# A helical minibinder and a Streptomyces cupin, one change at a time

Our target is a cupin domain-containing protein from Streptomyces, possibly just one domain of it: MLVTEFSTEVVAASERFALWQGATEQSHMRNRLRSNDHNDFRARMRGLDLGEVQVSALAYPHLKIVRTAKLIRQSDPEVYQINFFLGGQGIVSLDRRDTTLSSGDFMVMDSSCPFQGDVLADPGRWSHVTVQCPRGLLPLPEKAAQHLLAVPISGRQAWAGCLLAG

Our starting binder has 76 residues: SFSVSLLKKAMSSDPDDIEETALAMAIFVKLGKALEDDDVSKEEIKELYEEGKKEYEEFAEEHGLDPEKAKKLFGS

Backbone model:
């Protein structure tokens, strides 16, 4: 078990976005990134490396993420990535469907499926958790995973449905 | 715990598979939330990790699961 942390603020403003792109490619997967804040991208990442499983906390301002079929063909870690949003808002596009994300939502993504995300968050606070796990490591059937892909799940509804609304 | 009833709705598989997936995800999400808390030390994160790993290992033993799976999930 290895706990790591880095901040883009350890480099000059013009270098921060490239640092973030390289770090997230290393820790998660290759994506094409853009940001309205690319000239001074203030962001932090704290990671827990369990070997095949990666747990990360992220803080960033504005981030567009594109995972294309070409990028998948170049490098595909074959993982599920569960994204839990504690702050911010955005839109995720998968299979020509746009889905709005709000604070408290989570969404399952598949590294083998193209998607787009456009997320506005708060760089001053941790607002996004990822859990990245090899698809074959958990008994999550493909049909069940596809049912969950790019479907926002409200944290309030999920907790109420699980424990209280029952 | 993390969304067990939603997993049950999304999955039509063996109840043990559902429970295993829910347990692993709950452990990982708890660790992620600890990572988000600046007041939680690395030592406290390690304690949460060891507690979660032990809980998963007990589940795996109880249900006859492959003991090598815990090593892959938790890196030990």

Let's look at the site. The target's strands present a largely hydrophobic surface, including Leu48, Val55, Ile82 and Phe84, with Arg44 and Arg46 adding positive charge. One target loop supplies Leu50, Glu52 and Val53, another runs from Leu137 to Leu140, and a helical stretch includes Trp159. The binder has three helices, and the first makes most of the contacts.

Every structure and outcome here comes from computer prediction, with nothing measured at the bench. Each step makes one change to the best binder so far, which I'll call the template.

## The strands and the Leu50 loop

We begin in the first helix with F28L, which leaves predicted affinity for the target about as it is. The binder's Phe28 rests against the target's Leu50, Val53, Val55 and Val131, while the smaller leucine reaches only Val53 and Val131. Elsewhere, binder Asp38 loses its links to target Arg46 and Trp126, but its neighbours pick up backbone hydrogen bonds to them. Leucine seems to preserve enough of the hydrophobic contact. With no clear gain, the template keeps phenylalanine.

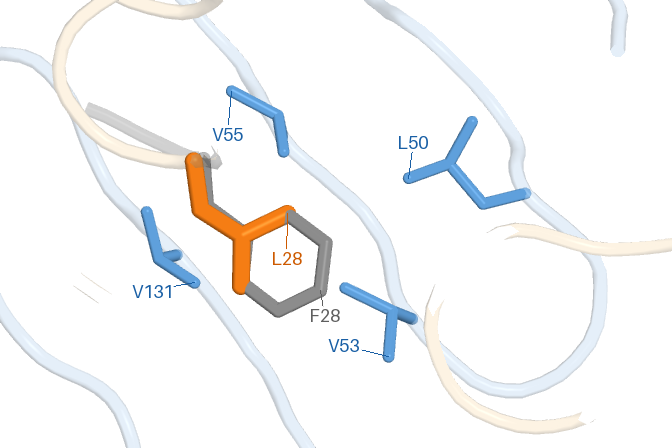
F28L, with the old side chain in gray, the new one in orange and the target's Leu50, Val53, Val55 and Val131 in blue. In every panel, a dashed line is a polar contact in that particular model; only those that persist from model to model count as bonds in the text.

The thing to know about L31R is that it greatly weakens the predicted interaction. About one helical turn further along, the binder's Leu31 lies against the target's Leu48. With arginine there, the binder cannot be placed reliably, so we have no new contacts to read. A likely cause is the cost of pressing a charge against a nonpolar surface.

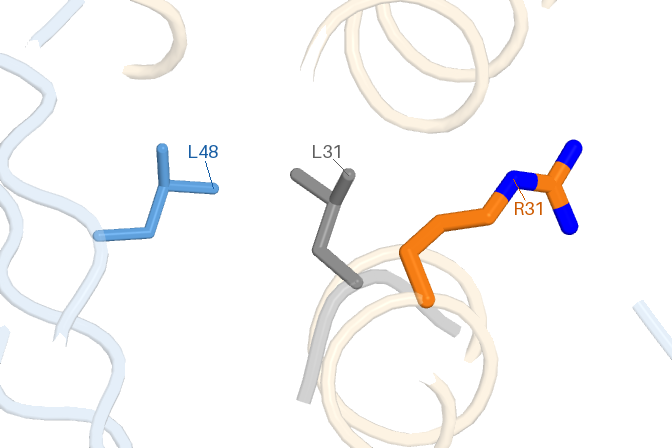
L31R beside the target's Leu48.

Scoring of L35V places it far below the template in predicted binding. Near the end of the first helix, Leu35 touches the target's Arg46, Leu48, Val55 and Ser56, and makes a backbone hydrogen bond to Arg46. The valine version yields no trustworthy complex. Valine is hydrophobic too, but it is shorter and branches next to the backbone, so it may cost both reach and helix stability.

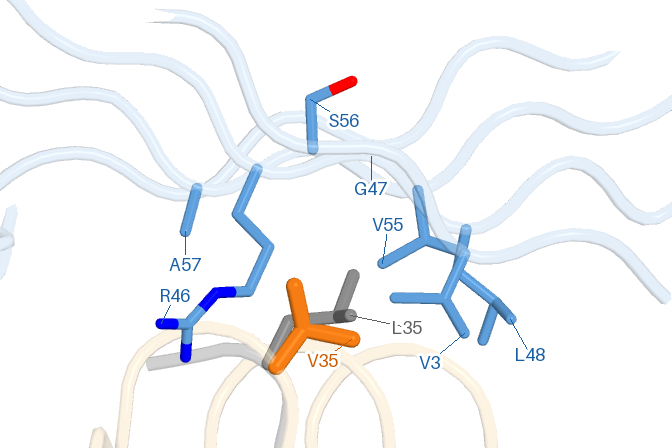
L35V among the target's Arg46, Leu48, Val55 and Ser56.

A note on Y49K, in the second helix: it greatly improves predicted affinity. The binder's Tyr49 contacts the target's Met1 and Leu50. Lysine keeps only Leu50, presumably through the hydrocarbon part of its side chain, and elsewhere binder Leu7 gains a contact with target Leu148. Those differences don't really explain so large a gain. Lys49 goes into the template.

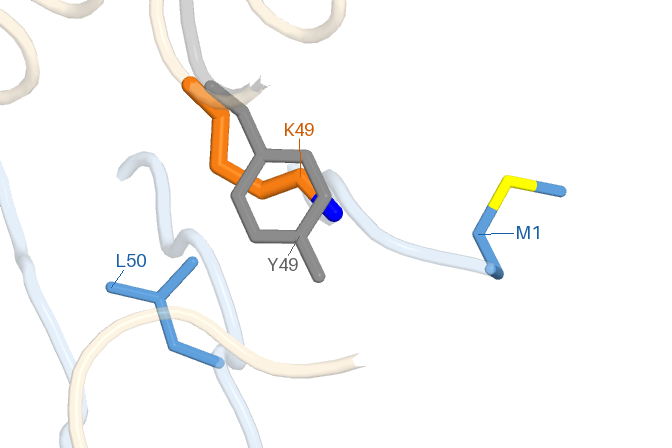
Y49K with the target's Met1 and Leu50.

## Around the target's loops

What to know about A24G is that the modelled interaction becomes much weaker. Ala24, in the binder's first helix, sets its methyl group against the target's Leu138. Glycine removes that group, and the prediction no longer settles on a binding arrangement. Glycine also makes helices more flexible, so packing and folding may both suffer.

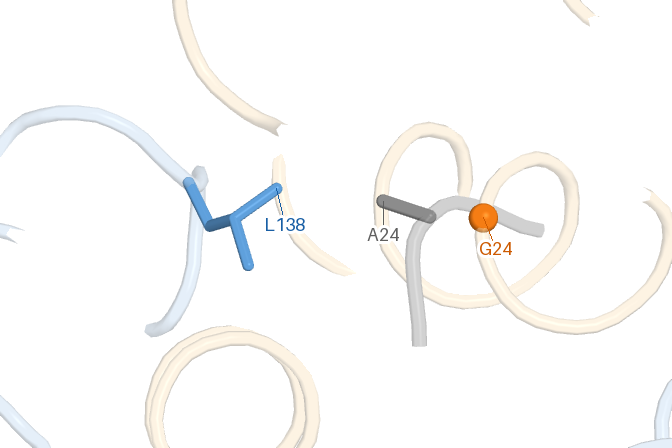
A24G, laid onto the earlier design's pose, next to the target's Leu138.

For T21S, the calculation puts the design below the template. The binder's Thr21, also in the first helix, only grazes the target's Leu138 and Pro139. Serine sits against Pro139 and Leu140 and hydrogen-bonds to their backbone. But binder Val4, Leu7 and Lys72 lose their contacts with target Cys162, Leu148 and Glu52, respectively. The local gain may come at the price of a poorer overall fit, and threonine stays.

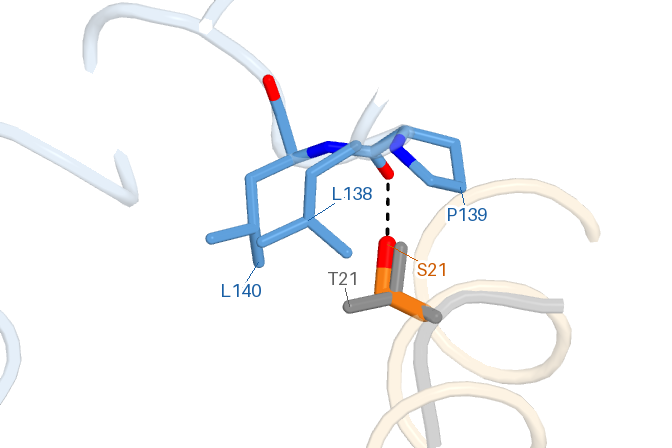
T21S alongside the target's Leu138, Pro139 and Leu140.

Now F74M, in the third helix: it sharply lowers predicted affinity. The binder's Phe74 makes only glancing contact with the target's Leu50, yet with methionine no dependable complex emerges. That light contact hardly accounts for the result. Perhaps the ring helps hold the binder's own helices together.

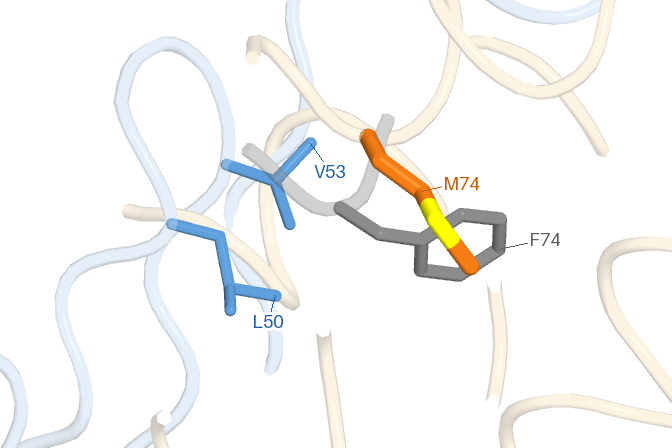
F74M, superimposed on the earlier design's pose, with the target's Leu50 and Val53.

The point about A10W is that it severely weakens the computed interaction. In this template Ala10, early in the first helix, meets the target's Ala144. With tryptophan, the binder's position becomes uncertain. Two alanines in contact suggest a close approach, with too little room for a bulky double ring.

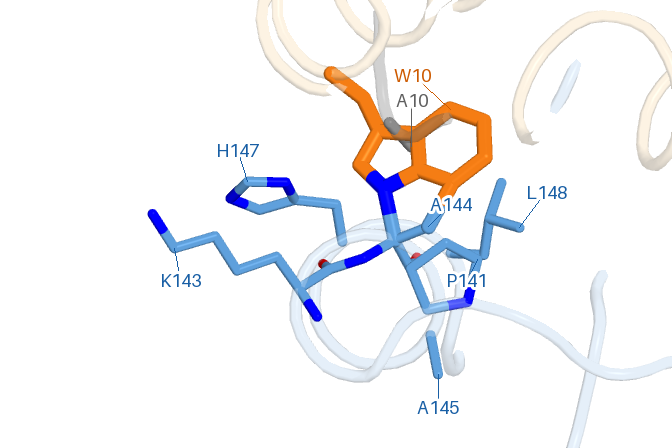
A10W near the target's Pro141, Ala144, His147 and Leu148.

Scoring of L31Y puts its predicted binding far below the template's. We are back at the contact between binder Leu31 and target Leu48, and tyrosine, like arginine, leaves no reliable complex. Tyrosine is uncharged, so charge cannot be the whole story at this position. Both replacements are larger and more polar than leucine, and either property could matter.

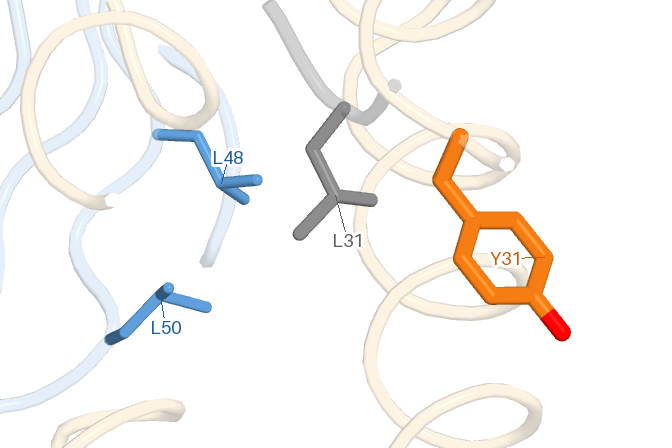
L31Y, laid onto the earlier design's pose, by the target's Leu48 and Leu50.

## The rim of the interface

A word on P15F: it improves predicted affinity. Neither proline nor phenylalanine holds a lasting contact with the target here, and binder Asp38 even loses a hydrogen bond to target Trp126, so the contacts offer no explanation. Position 15 is in the first helix, though, and proline restricts the backbone and lacks the amide hydrogen used in helical hydrogen bonds. Removing it may let the helix take a more suitable shape. Phe15 joins Lys49 in the template.

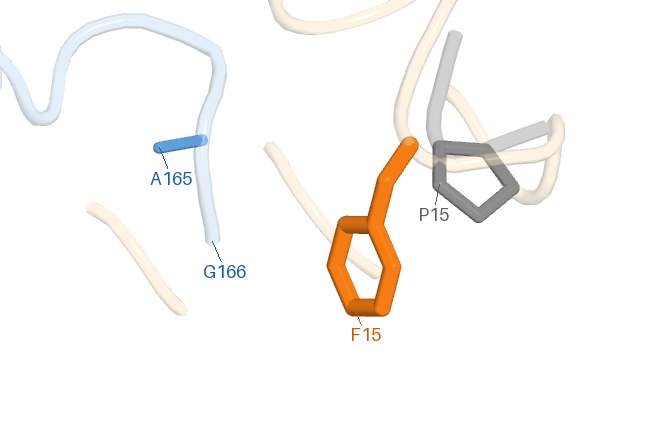
P15F with the target's Ala165 and Gly166.

The thing to know about K72R is that it strengthens the modelled interaction. Lys72, in the binder's third helix, lies against the target's Glu52 and Leu137. Arginine keeps both contacts and adds a salt bridge to Glu52. The charge is the same, so the benefit plausibly comes from arginine's reach and its flat guanidinium group, which pairs well with a carboxylate. We carry Arg72 forward.

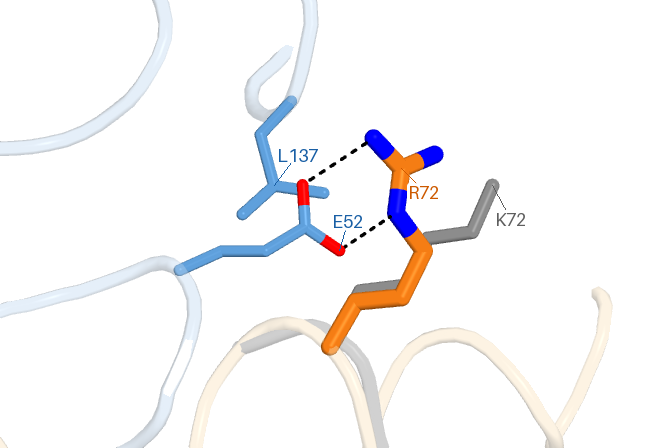
K72R beside the target's Glu52 and Leu137.

## Along the first helix

Scored against the target, L31E falls far below the template in predicted binding. Glutamate replaces the leucine that touches target Leu48, and again the binder finds no convincing placement. We have now seen a positive, an aromatic and a negative side chain fare alike here. The simplest reading is that this contact favors a nonpolar side chain of about leucine's size.

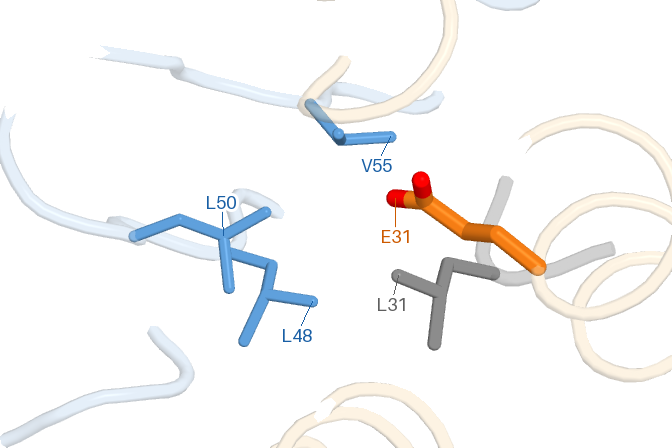
L31E, superimposed on the earlier design's pose, with the target's Leu48, Leu50 and Val55.

Next, A24R: it greatly reduces expected affinity. Where binder Ala24 fits against target Leu138, arginine brings a long, charged chain, and the complex can no longer be predicted with confidence. Taken with the glycine result, this suggests a snug nonpolar space that suits a methyl group.

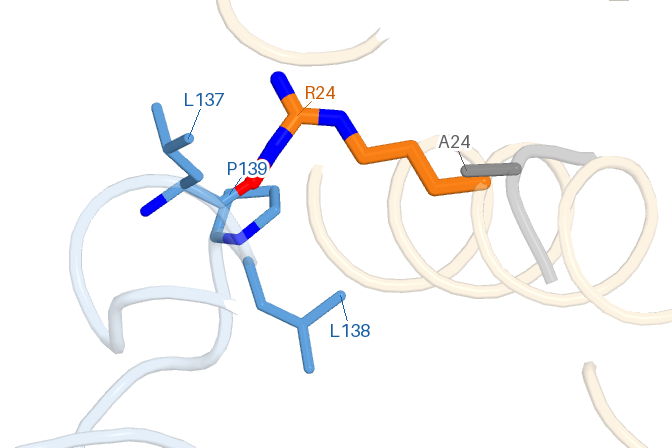
A24R by the target's Leu137, Leu138 and Pro139.

What to know about F15E is that it leaves the predicted interaction essentially alone. Glutamate, like phenylalanine, has no persistent partner on the target. When such different side chains do about equally well, the earlier gain looks more like the effect of losing proline than of adding a ring. The template keeps Phe15.

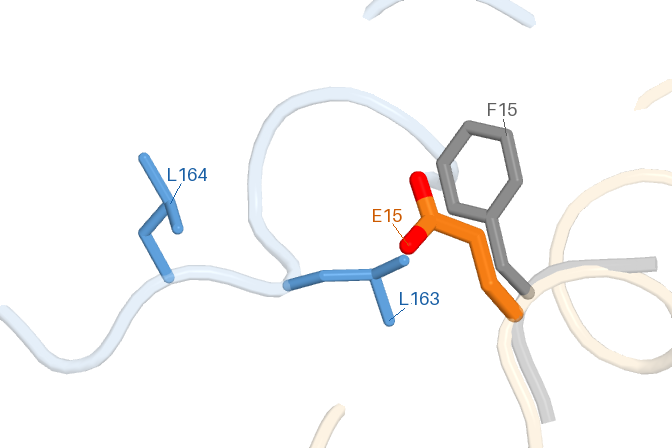
F15E with the target's Leu163 and Leu164.

Scoring of M25I places it far below the template in computed binding. Both methionine and isoleucine touch the target's Ile82, but the surroundings shift. Binder Ala24 and Leu73 both lose target Leu138, and binder Asp37 loses its backbone hydrogen bond to target Arg46, while binder Asp17 gains a contact with target Pro141. The stiffer, branched isoleucine may seat the helix differently, disturbing contacts well beyond its own.

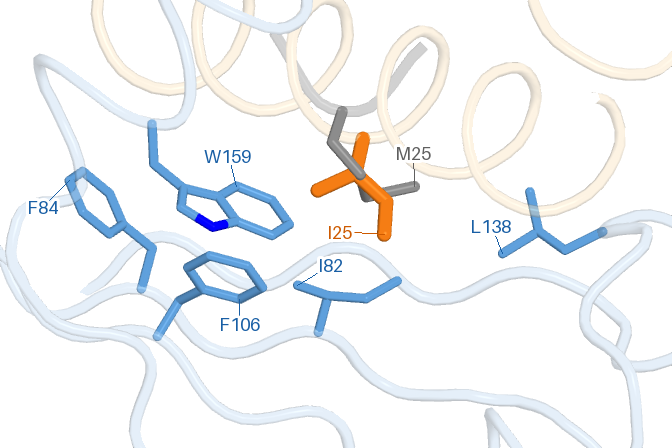
M25I among the target's Ile82, Phe84, Phe106, Leu138 and Trp159.

A note on M25K: it cuts predicted affinity steeply. Binder Met25 reaches target Ile82, whereas the lysine version gives no credible arrangement to inspect. Lysine is unbranched and flexible like methionine, but it would bring a charge into hydrophobic surroundings. Together with the isoleucine result, that suggests both shape and nonpolar character count here.

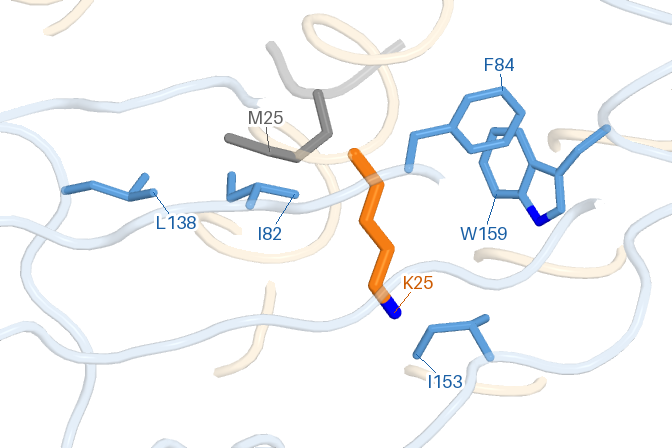
M25K among the target's Ile82, Phe84, Leu138, Ile153 and Trp159.

The point about A24G, now tried on the template carrying Phe15 and Arg72, is that it again greatly weakens the modelled interaction. The methyl group that meets target Leu138 is gone, and the binder once more has no well-defined position. The gains elsewhere apparently cannot make up for it, so Ala24 stays.

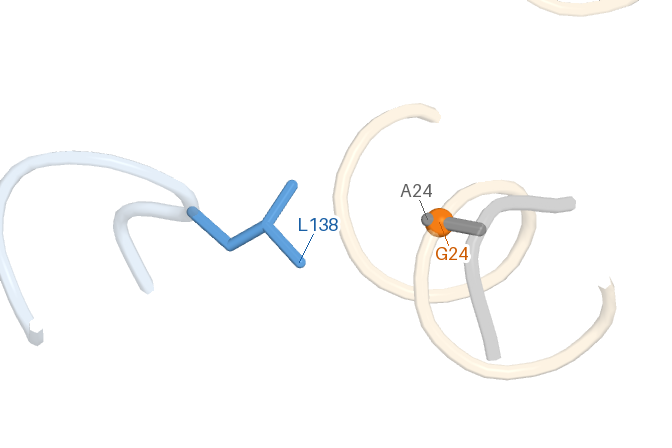
A24G next to the target's Leu138.

## The interface as a whole

The best design carries P15F/Y49K/K72R. It is predicted to bind far better than the starting design, and its interface is modelled with confidence.

Here is its sequence: SFSVSLLKKAMSSDFDDIEETALAMAIFVKLGKALEDDDVSKEEIKELKEEGKKEYEEFAEEHGLDPEKAKRLFGS

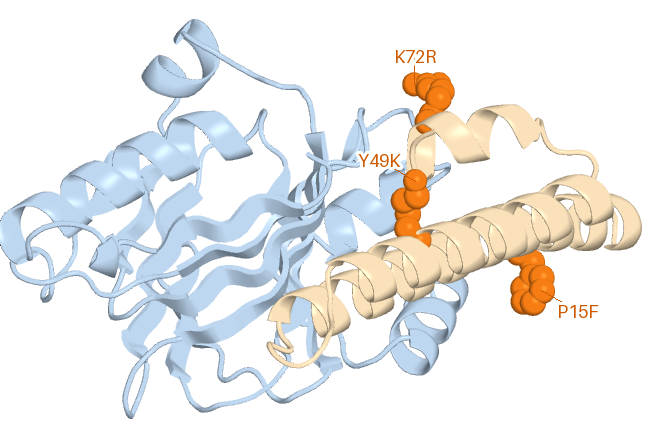
The whole final complex, with the target in pale blue, the binder in pale orange and the side chains of P15F/Y49K/K72R as orange spheres.

So what does this target want from a binder? The predictions favor a helix with a closely fitted hydrophobic face. On the binder, that means a small Ala24 against target Leu138, a flexible, nonpolar Met25 against target Ile82, and leucines at 31 and 35 over the strand surface around target Leu48. Binder position 28, facing target Val53 and Val131, accepts either phenylalanine or leucine.

Around that face, the predictions favor arginine at binder position 72, pairing with target Glu52, and lysine over tyrosine at 49, beside target Leu50. Binder positions with little or no contact matter too: phenylalanine is preferred to methionine at 74 and threonine to serine at 21, while either phenylalanine or glutamate serves in place of proline at 15.

They disfavor charge at binder positions 24, 25 and 31, bulky rings at 10 and 31, and glycine at 24. They also warn against assuming that one hydrophobic residue can stand in for another: isoleucine at 25 and valine at 35, both branched next to the backbone, each cost a great deal of predicted affinity.